Q: The target is a thioesterase superfamily protein from Novosphingobium.

Target sequence: MTFRTTGQIRSAHIDDTGIVFYPRYFEMLNAAVEDWFARGLGASFNSMHLDRGIGVPTVQLSAELEAPSTLGEELTILLTPGRIGRSSCCYDAVFTARGLVRLRATGTLVCMNLETRKSEPWPEDIRERMTQYLVPIV

Starting minibinder: SLPPFEPMKLTLNYDPETGLEENKVEVKDKTIYLFSIPYDEEKMEELKEYLAKKYGFKLDKEVDAEILGVKIKALRVKDKNGNVIGYVVVQR

The two are predicted to dock like this:
Amino acid sequence: MTFRTTGQIRSAHIDDTGIVFYPRYFEMLNAAVEDWFARGLGASFNSMHLDRGIGVPTVQLSAELEAPSTLGEELTILLTPGRIGRSSCCYDAVFTARGLVRLRATGTLVCMNLETRKSEPWPEDIRERMTQYLVPIV
Amino acid sequence: SLPPFEPMKLTLNYDPETGLEENKVEVKDKTIYLFSIPYDEEKMEELKEYLAKKYGFKLDKEVDAEILGVKIKALRVKDKNGNVIGYVVVQR
Repeated sequence: MTFRTTGQIRSAHIDDTGIVFYPRYFEMLNAAVEDWFARGLGASFNSMHLDRGIGVPTVQLSAELEAPSTLGEELTILLTPGRIGRSSCCYDAVFTARGLVRLRATGTLVCMNLETRKSEPWPEDIRERMTQYLVPIV
Repeated sequence: SLPPFEPMKLTLNYDPETGLEENKVEVKDKTIYLFSIPYDEEKMEELKEYLAKKYGFKLDKEVDAEILGVKIKALRVKDKNGNVIGYVVVQR
């Protein structure tokens, strides 16, 4: 199952050549993961920080920028969670616009205790909601 | 006509305990290493030594570099043959 969100290309995202400045894709990817947690899992990063004392850093990312994006385009961002470990979650991400893939990524998130900065198990409610994304829709 | 576009690959590893970030950017047939280390007077030197040993590189002087379209001050990284292969950025 996938989580769907969008990112709008704005003038601040454009380099001198009129295409998206490469690091802005990663800002959008981070925002999409936060959106997934807030809207898909019911657990905003703010609530996880303040109420639970945990963070969700990305510890590994592999991304390929396959095509440029330009001002005025709206990117569709699809997150597909994969393996869910005790303290980790892998995912695939695809950015598309006008039917073309612009960026593909795979990433690994970790459930981290903010005080110790060490990994810890996902809270049960979050882990349960994450696993609902692994069930295929047929 | 549009300017030429070249596909780009990024590999990132981040250690939240140390704050070390190790990035590799591949464009065409070139590879550039990008490292980010926390601003900490003692940790900075330890992490610089760690990276030098792990990758077999030499730290050069601080330069004004353009990295992925961003102008930033960074320490230049050279291989054993003197080729520039990357940069180290200190996080504020």

A: Every structure and outcome here is computed, and none is measured.

Q: What does F5L/M8A/L12I/N13F do? F5 lies along target L65 to P68, M8 touches target Y22, L12 meets target L61, and N13 grazes the surface.

A: The design is a far poorer predicted binder and is dropped. I12 adds target F26 and F13 reaches target Q60, but A8 loses target Y22. Shrinking positions 5 and 8 may leave too little hydrophobic surface buried.

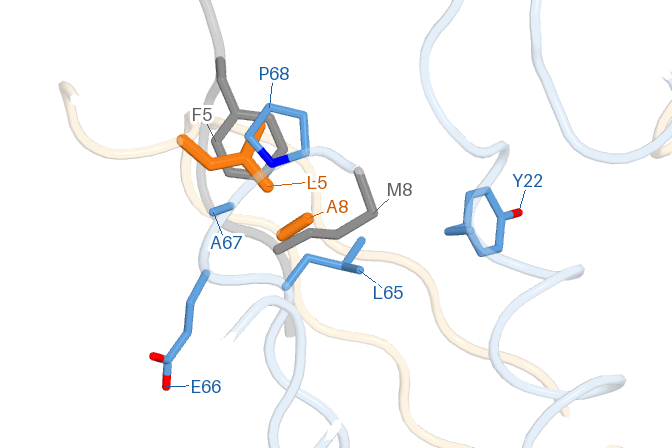
F5L and M8A near target Y22 and L65 to P68, with old side chains gray, new ones orange and the target blue. The close-ups each come from a single predicted structure, whose polar contacts are dashed; the description keeps to bonds found in a majority of the models.

Q: How about P7K/L10V/E66N? P7 brushes target L65, L10 contacts target F26, and E66 has no lasting partner.

A: This is a better predicted binder and becomes the working design. K7 reaches target E66, V10 touches target Y22 and F26, and binder N23 gains a hydrogen bond to that tyrosine. Valine suits strands and may fit these rings well, though no mutation is isolated.

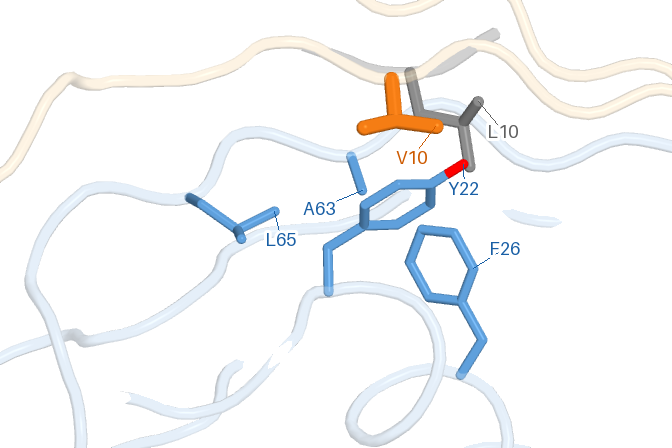
L10V beside target Y22 and F26.

Q: Next is L2F/E17D/K71H. L2 rests on target P68, E17 on target K118, and K71 skims target D16.

A: It is a comparable predicted binder, so the working design stays. F2 keeps the proline contact, D17 forms a salt bridge with target R117, and H71 hydrogen-bonds to target D16. These polar contacts may merely repay the cost of shedding water.

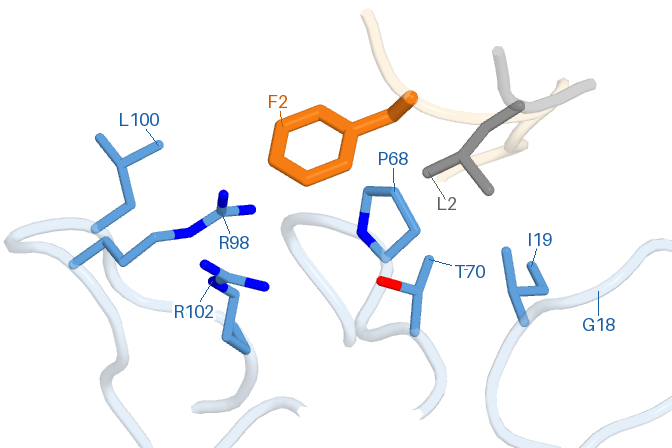
L2F near target I19, P68 and T70.

Q: And F5R/K7R/V10M? F5 covers target I19 and L65 to P68, K7 meets target E66, and V10 touches target Y22 and F26.

A: The result, a much poorer predicted binder, is discarded. R7 forms a salt bridge with target E64 and M10 retains both rings, but R5 loses nearly every contact. A charged side chain probably suits that largely nonpolar patch badly.

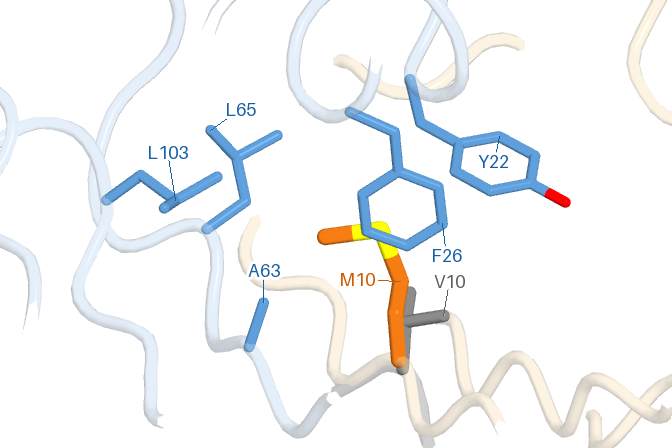
V10M among target Y22, F26 and A63.

Q: What about L2F/L12Y/N23D/L68D? L2 touches target P68, L12 touches target F26, and N23 and L68 both meet target Y22.

A: This is neither a better nor a poorer predicted binder, and is not kept. F2 loses its contact, Y12 shifts to target L61, and D68 to target F21. D23 preserves the hydrogen bond to target Y22. Neighbors of D68 lose contacts, so the tie is hard to explain.

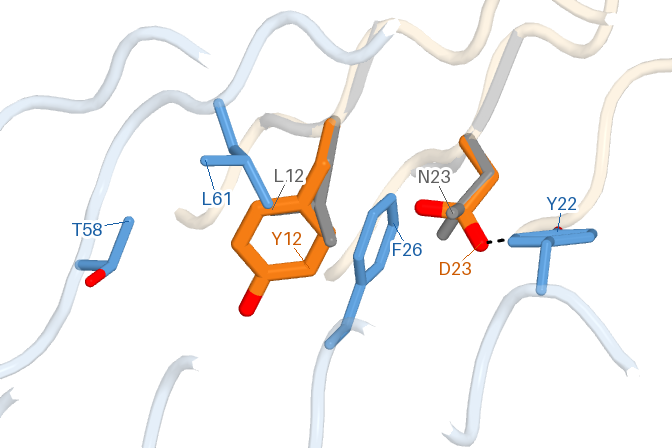
L12Y and N23D near target Y22, F26 and L61.

Q: How does P3E/F5Y/L34F fare? P3 grazes target T17, F5 covers its patch around target P68, and L34 leans on target Y22.

A: It is a poorer predicted binder and is set aside. E3 finds no partner, Y5 keeps only target I19 and P68, and F34 scarcely reaches target Y22. The added hydroxyl may spoil the fit at position 5.

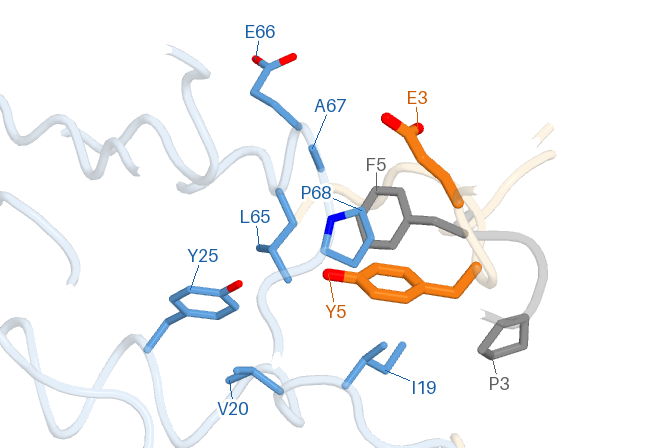
F5Y and P3E with target I19 and L65 to P68.

Q: Consider K7Y/M8F/N23F/L68I. K7 touches target E66, while M8, N23 and L68 surround target Y22.

A: Out comes a far poorer predicted binder, also dropped. F8 adds target Y25, but F23 moves to target F26 and I68 to target F21 and P23. Binder L34 loses target Y22 as well, suggesting that the larger rings crowd this site.

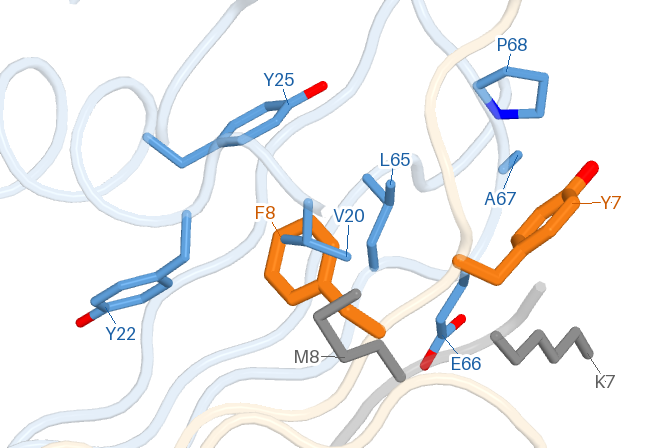
M8F and K7Y near target Y22, Y25 and E66.

Q: What follows from V10A/Y14F/V25R/L68T? V10, V25 and L68 touch target Y22, and Y14 lies against target P57 and V59.

A: A poorer predicted binder, which is not adopted. F14 retains the proline contact and R25 still meets target Y22, but A10, T68 and binder N23 lose that tyrosine. Thinner packing around it is a plausible cause.

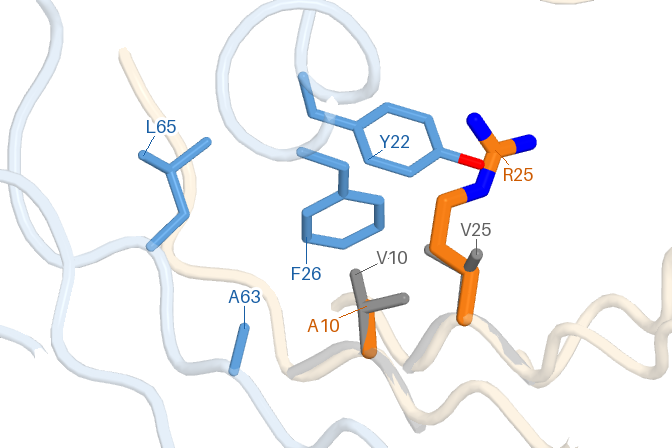
V10A and V25R by target Y22 and F26.

Q: And M8R/T11Q/P16F? M8 contacts target Y22 and L65, T11 skims target S62, and P16 sits on target V59 and M112.

A: It is about as good a predicted binder, leaving the working design unchanged. Q11 hydrogen-bonds to target S62, and F16 spreads further, to target P57, V110 and R117 to S119. R8 keeps only its backbone bond, so gains and losses may cancel.

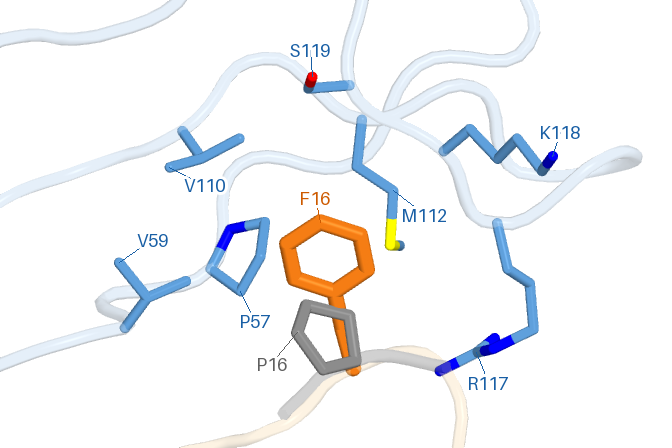
P16F against target P57, V59, M112 and R117.

Q: What does K9R/V10Y/Y14M change? K9 brushes target E64, V10 meets target Y22 and F26, and Y14 meets target P57 and V59.

A: The mutations give a poorer predicted binder and are dropped. R9 settles against target E64, Y10 trades target Y22 for L61, and M14 keeps the old partners. Methionine may cover them less effectively than a ring.

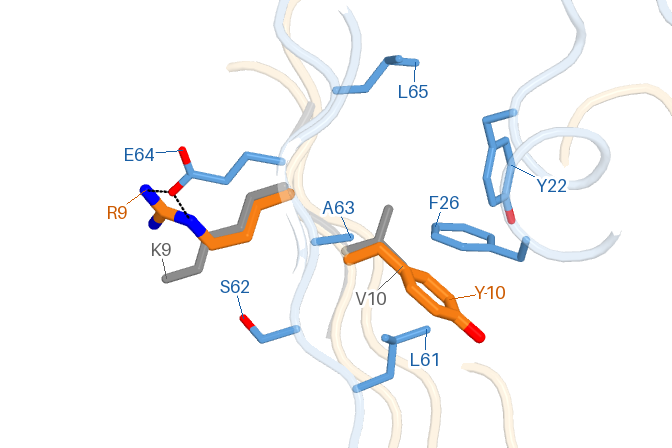
V10Y and K9R near target F26, L61 and E64.

Q: How about V10Y/L34I/L68I? All three original residues touch target Y22.

A: This is an equally good predicted binder, and nothing carries forward. Y10 again contacts target F26 and L61, I34 loses touch, and I68 stays on target Y22. Tyrosine seems tolerable at position 10, which points toward K9R or Y14M in the preceding decline.

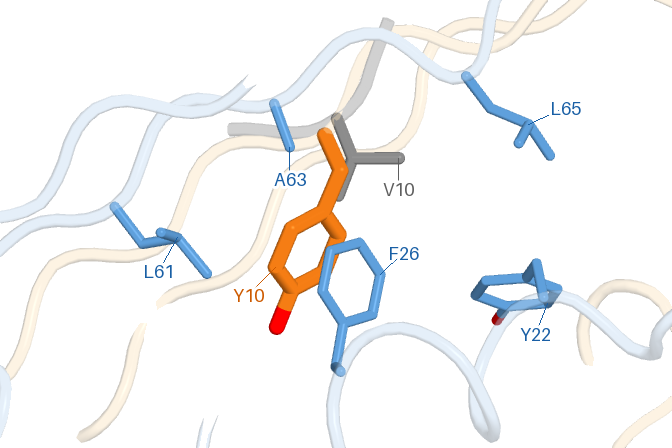
V10Y with target Y22, F26 and L61.

Q: Next comes P3Q/Y14D/L34F/G69N. P3 grazes target T17, Y14 covers target P57 and V59, L34 touches target Y22, and G69 bonds to target D16 through its backbone.

A: Being a poorer predicted binder, it is rejected. Q3 and N69 reach target T17, but F34 largely leaves target Y22 and D14 keeps only its backbone bond. Aspartate is probably too short and polar to replace the ring.

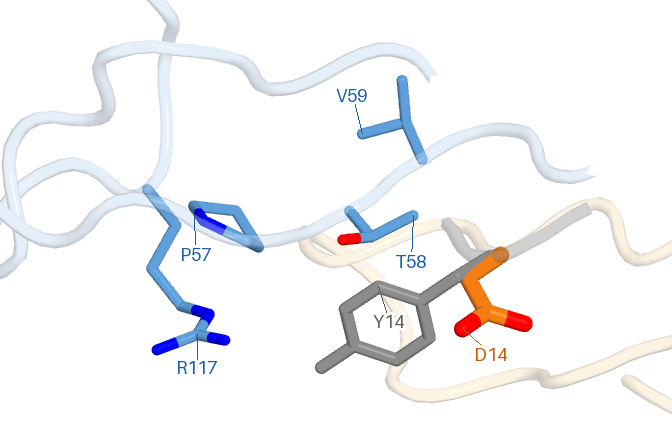
Y14D beside target P57 and V59.

Q: What of G19E/V27Y/K30R? None of these residues has a lasting target contact.

A: They yield a better predicted binder, the new working design. E19 lies against target R117, where opposite charges may help. Y27 and R30 stay off the interface but could affect the fold.

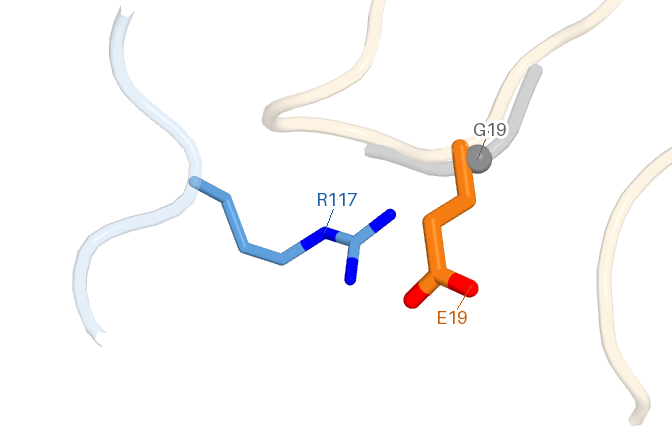
G19E next to target R117.

Q: And L12F/E17M/E19Y/L34R? L12 touches target F26, E17 skims target R117 and K118, E19 meets that arginine, and L34 meets target Y22.

A: This one is a poorer predicted binder and is left behind. F12 shifts to target T58 and L61, while R34 and binder N23 lose target Y22. M17 and Y19 contact target R117, but removing two acids may weaken attraction to this basic loop.

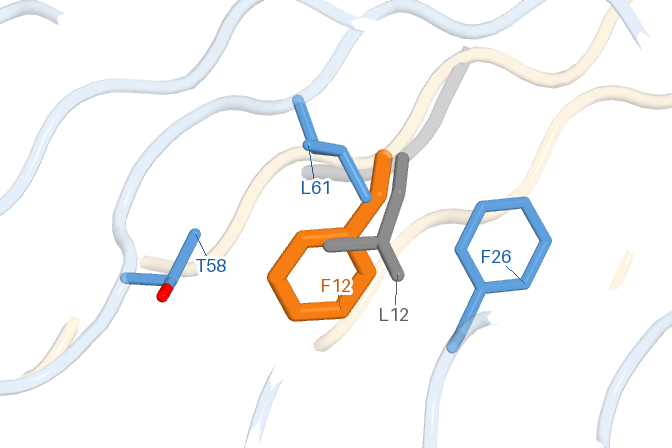
L12F among target F26, T58 and L61.

Q: What happens with P3S/Y39D/L59I, where no original residue holds the target?

A: It is a similar predicted binder, so the working design stands. The replacements make no lasting contacts either, which probably explains the tie.

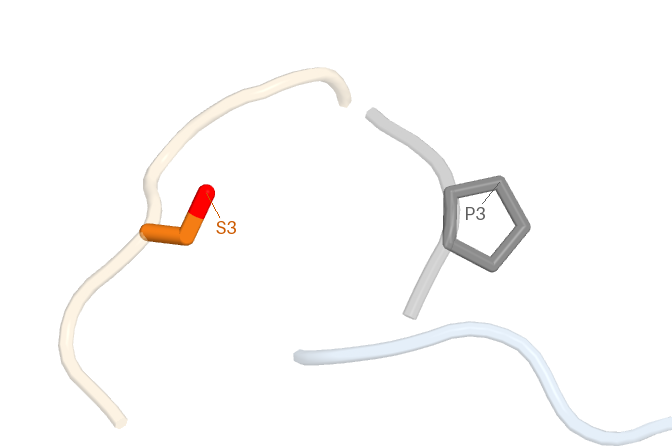
P3S, with the old binder laid onto the new pose and no target residue close enough to draw.

Q: How about P3S/P4E/D29G/G69D? Only G69 has a steady contact, its backbone bond to target D16.

A: The design is a better predicted binder and takes over as the working design. D69 keeps that bond and touches target T17 and D15, despite the latter's like charge. Binder S1 hydrogen-bonds to target T17, and binder L2 gains target I19 and P68. Removing two prolines may let the tail settle, although P3S brought no gain in its earlier combination.

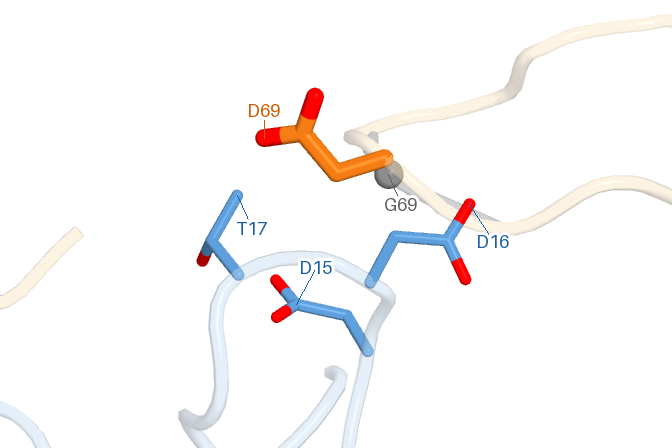
G69D by target D15, D16 and T17.

Q: What does P16I/E19F/L68V do? P16 touches target V59 and M112, E19 touches target R117, and L68 touches target F21 and Y22.

A: It is a far poorer predicted binder and is discarded. No reliable binding pose emerges, so contacts cannot explain the decline.

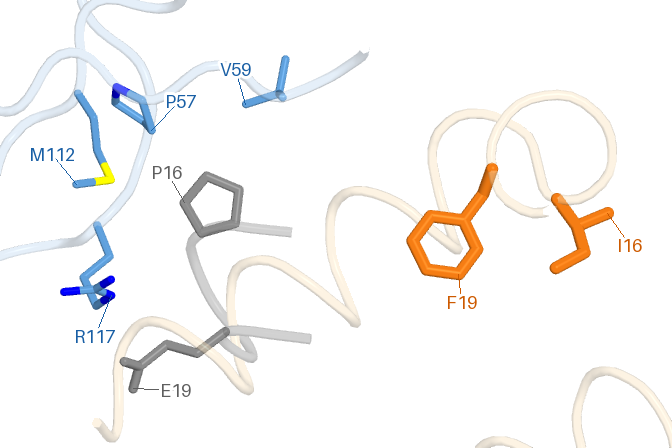
P16I and E19F near target V59, M112 and R117, with the variant laid onto the earlier design's pose.

Q: And E6S/Y14S/V25L? E6 brushes target L65, Y14 rests on target P57, and V25 on target Y22.

A: A much poorer predicted binder results, and it is not kept. L25 holds its contact and S14 touches target V59, but S14 leaves target P57 and the binder's tail loses contacts. Losing the ring may contribute.

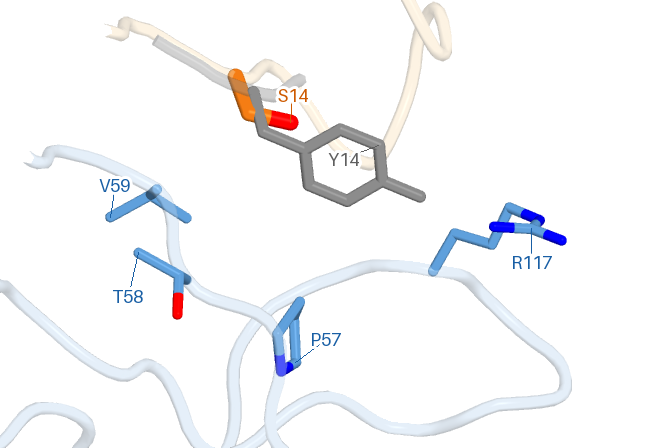
Y14S near target P57 and V59.

Q: Which design is best overall?

A: The one combining P7K/L10V/E66N, G19E/V27Y/K30R and P3S/P4E/D29G/G69D, a far better predicted binder than the start.

Final sequence: SLSEFEKMKVTLNYDPETELEENKVEYKGRTIYLFSIPYDEEKMEELKEYLAKKYGFKLDKEVDANILDVKIKALRVKDKNGNVIGYVVVQR

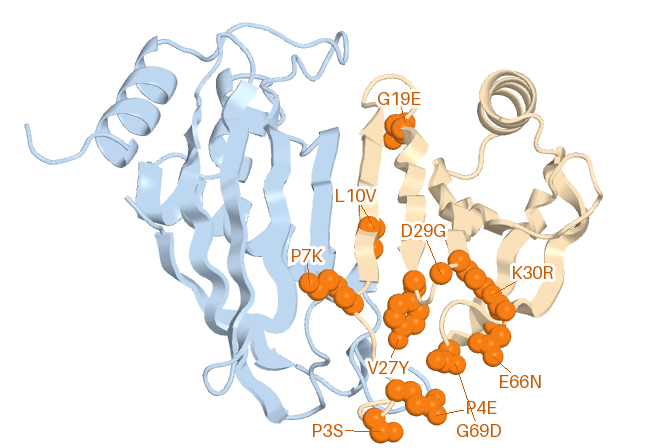
The whole final complex, with the target pale blue, the binder pale orange and side chains that differ from the start as orange spheres.

Q: What does this target want from a binder?

A: The predictions favor a strand whose positions 8, 10, 12 and 14 form backbone hydrogen bonds with target L65, A63, L61 and V59. They favor phenylalanine at 5 beside target P68 and tyrosine at 14 over target P57; every design replacing either fares worse, though always with other mutations present.

Around target Y22 and F26, the favored binder residues are moderately sized and hydrophobic, such as M8, V10, L12, V25, L34 and L68, with a small hydrogen-bonding residue at 23. At the edges, the predictions lean toward acids at 17 and 19 near target R117 and K118, and a tail able to reach target T17 and I19. They suggest avoiding charge at 5, small polar residues at 14, and several bulky additions around target Y22.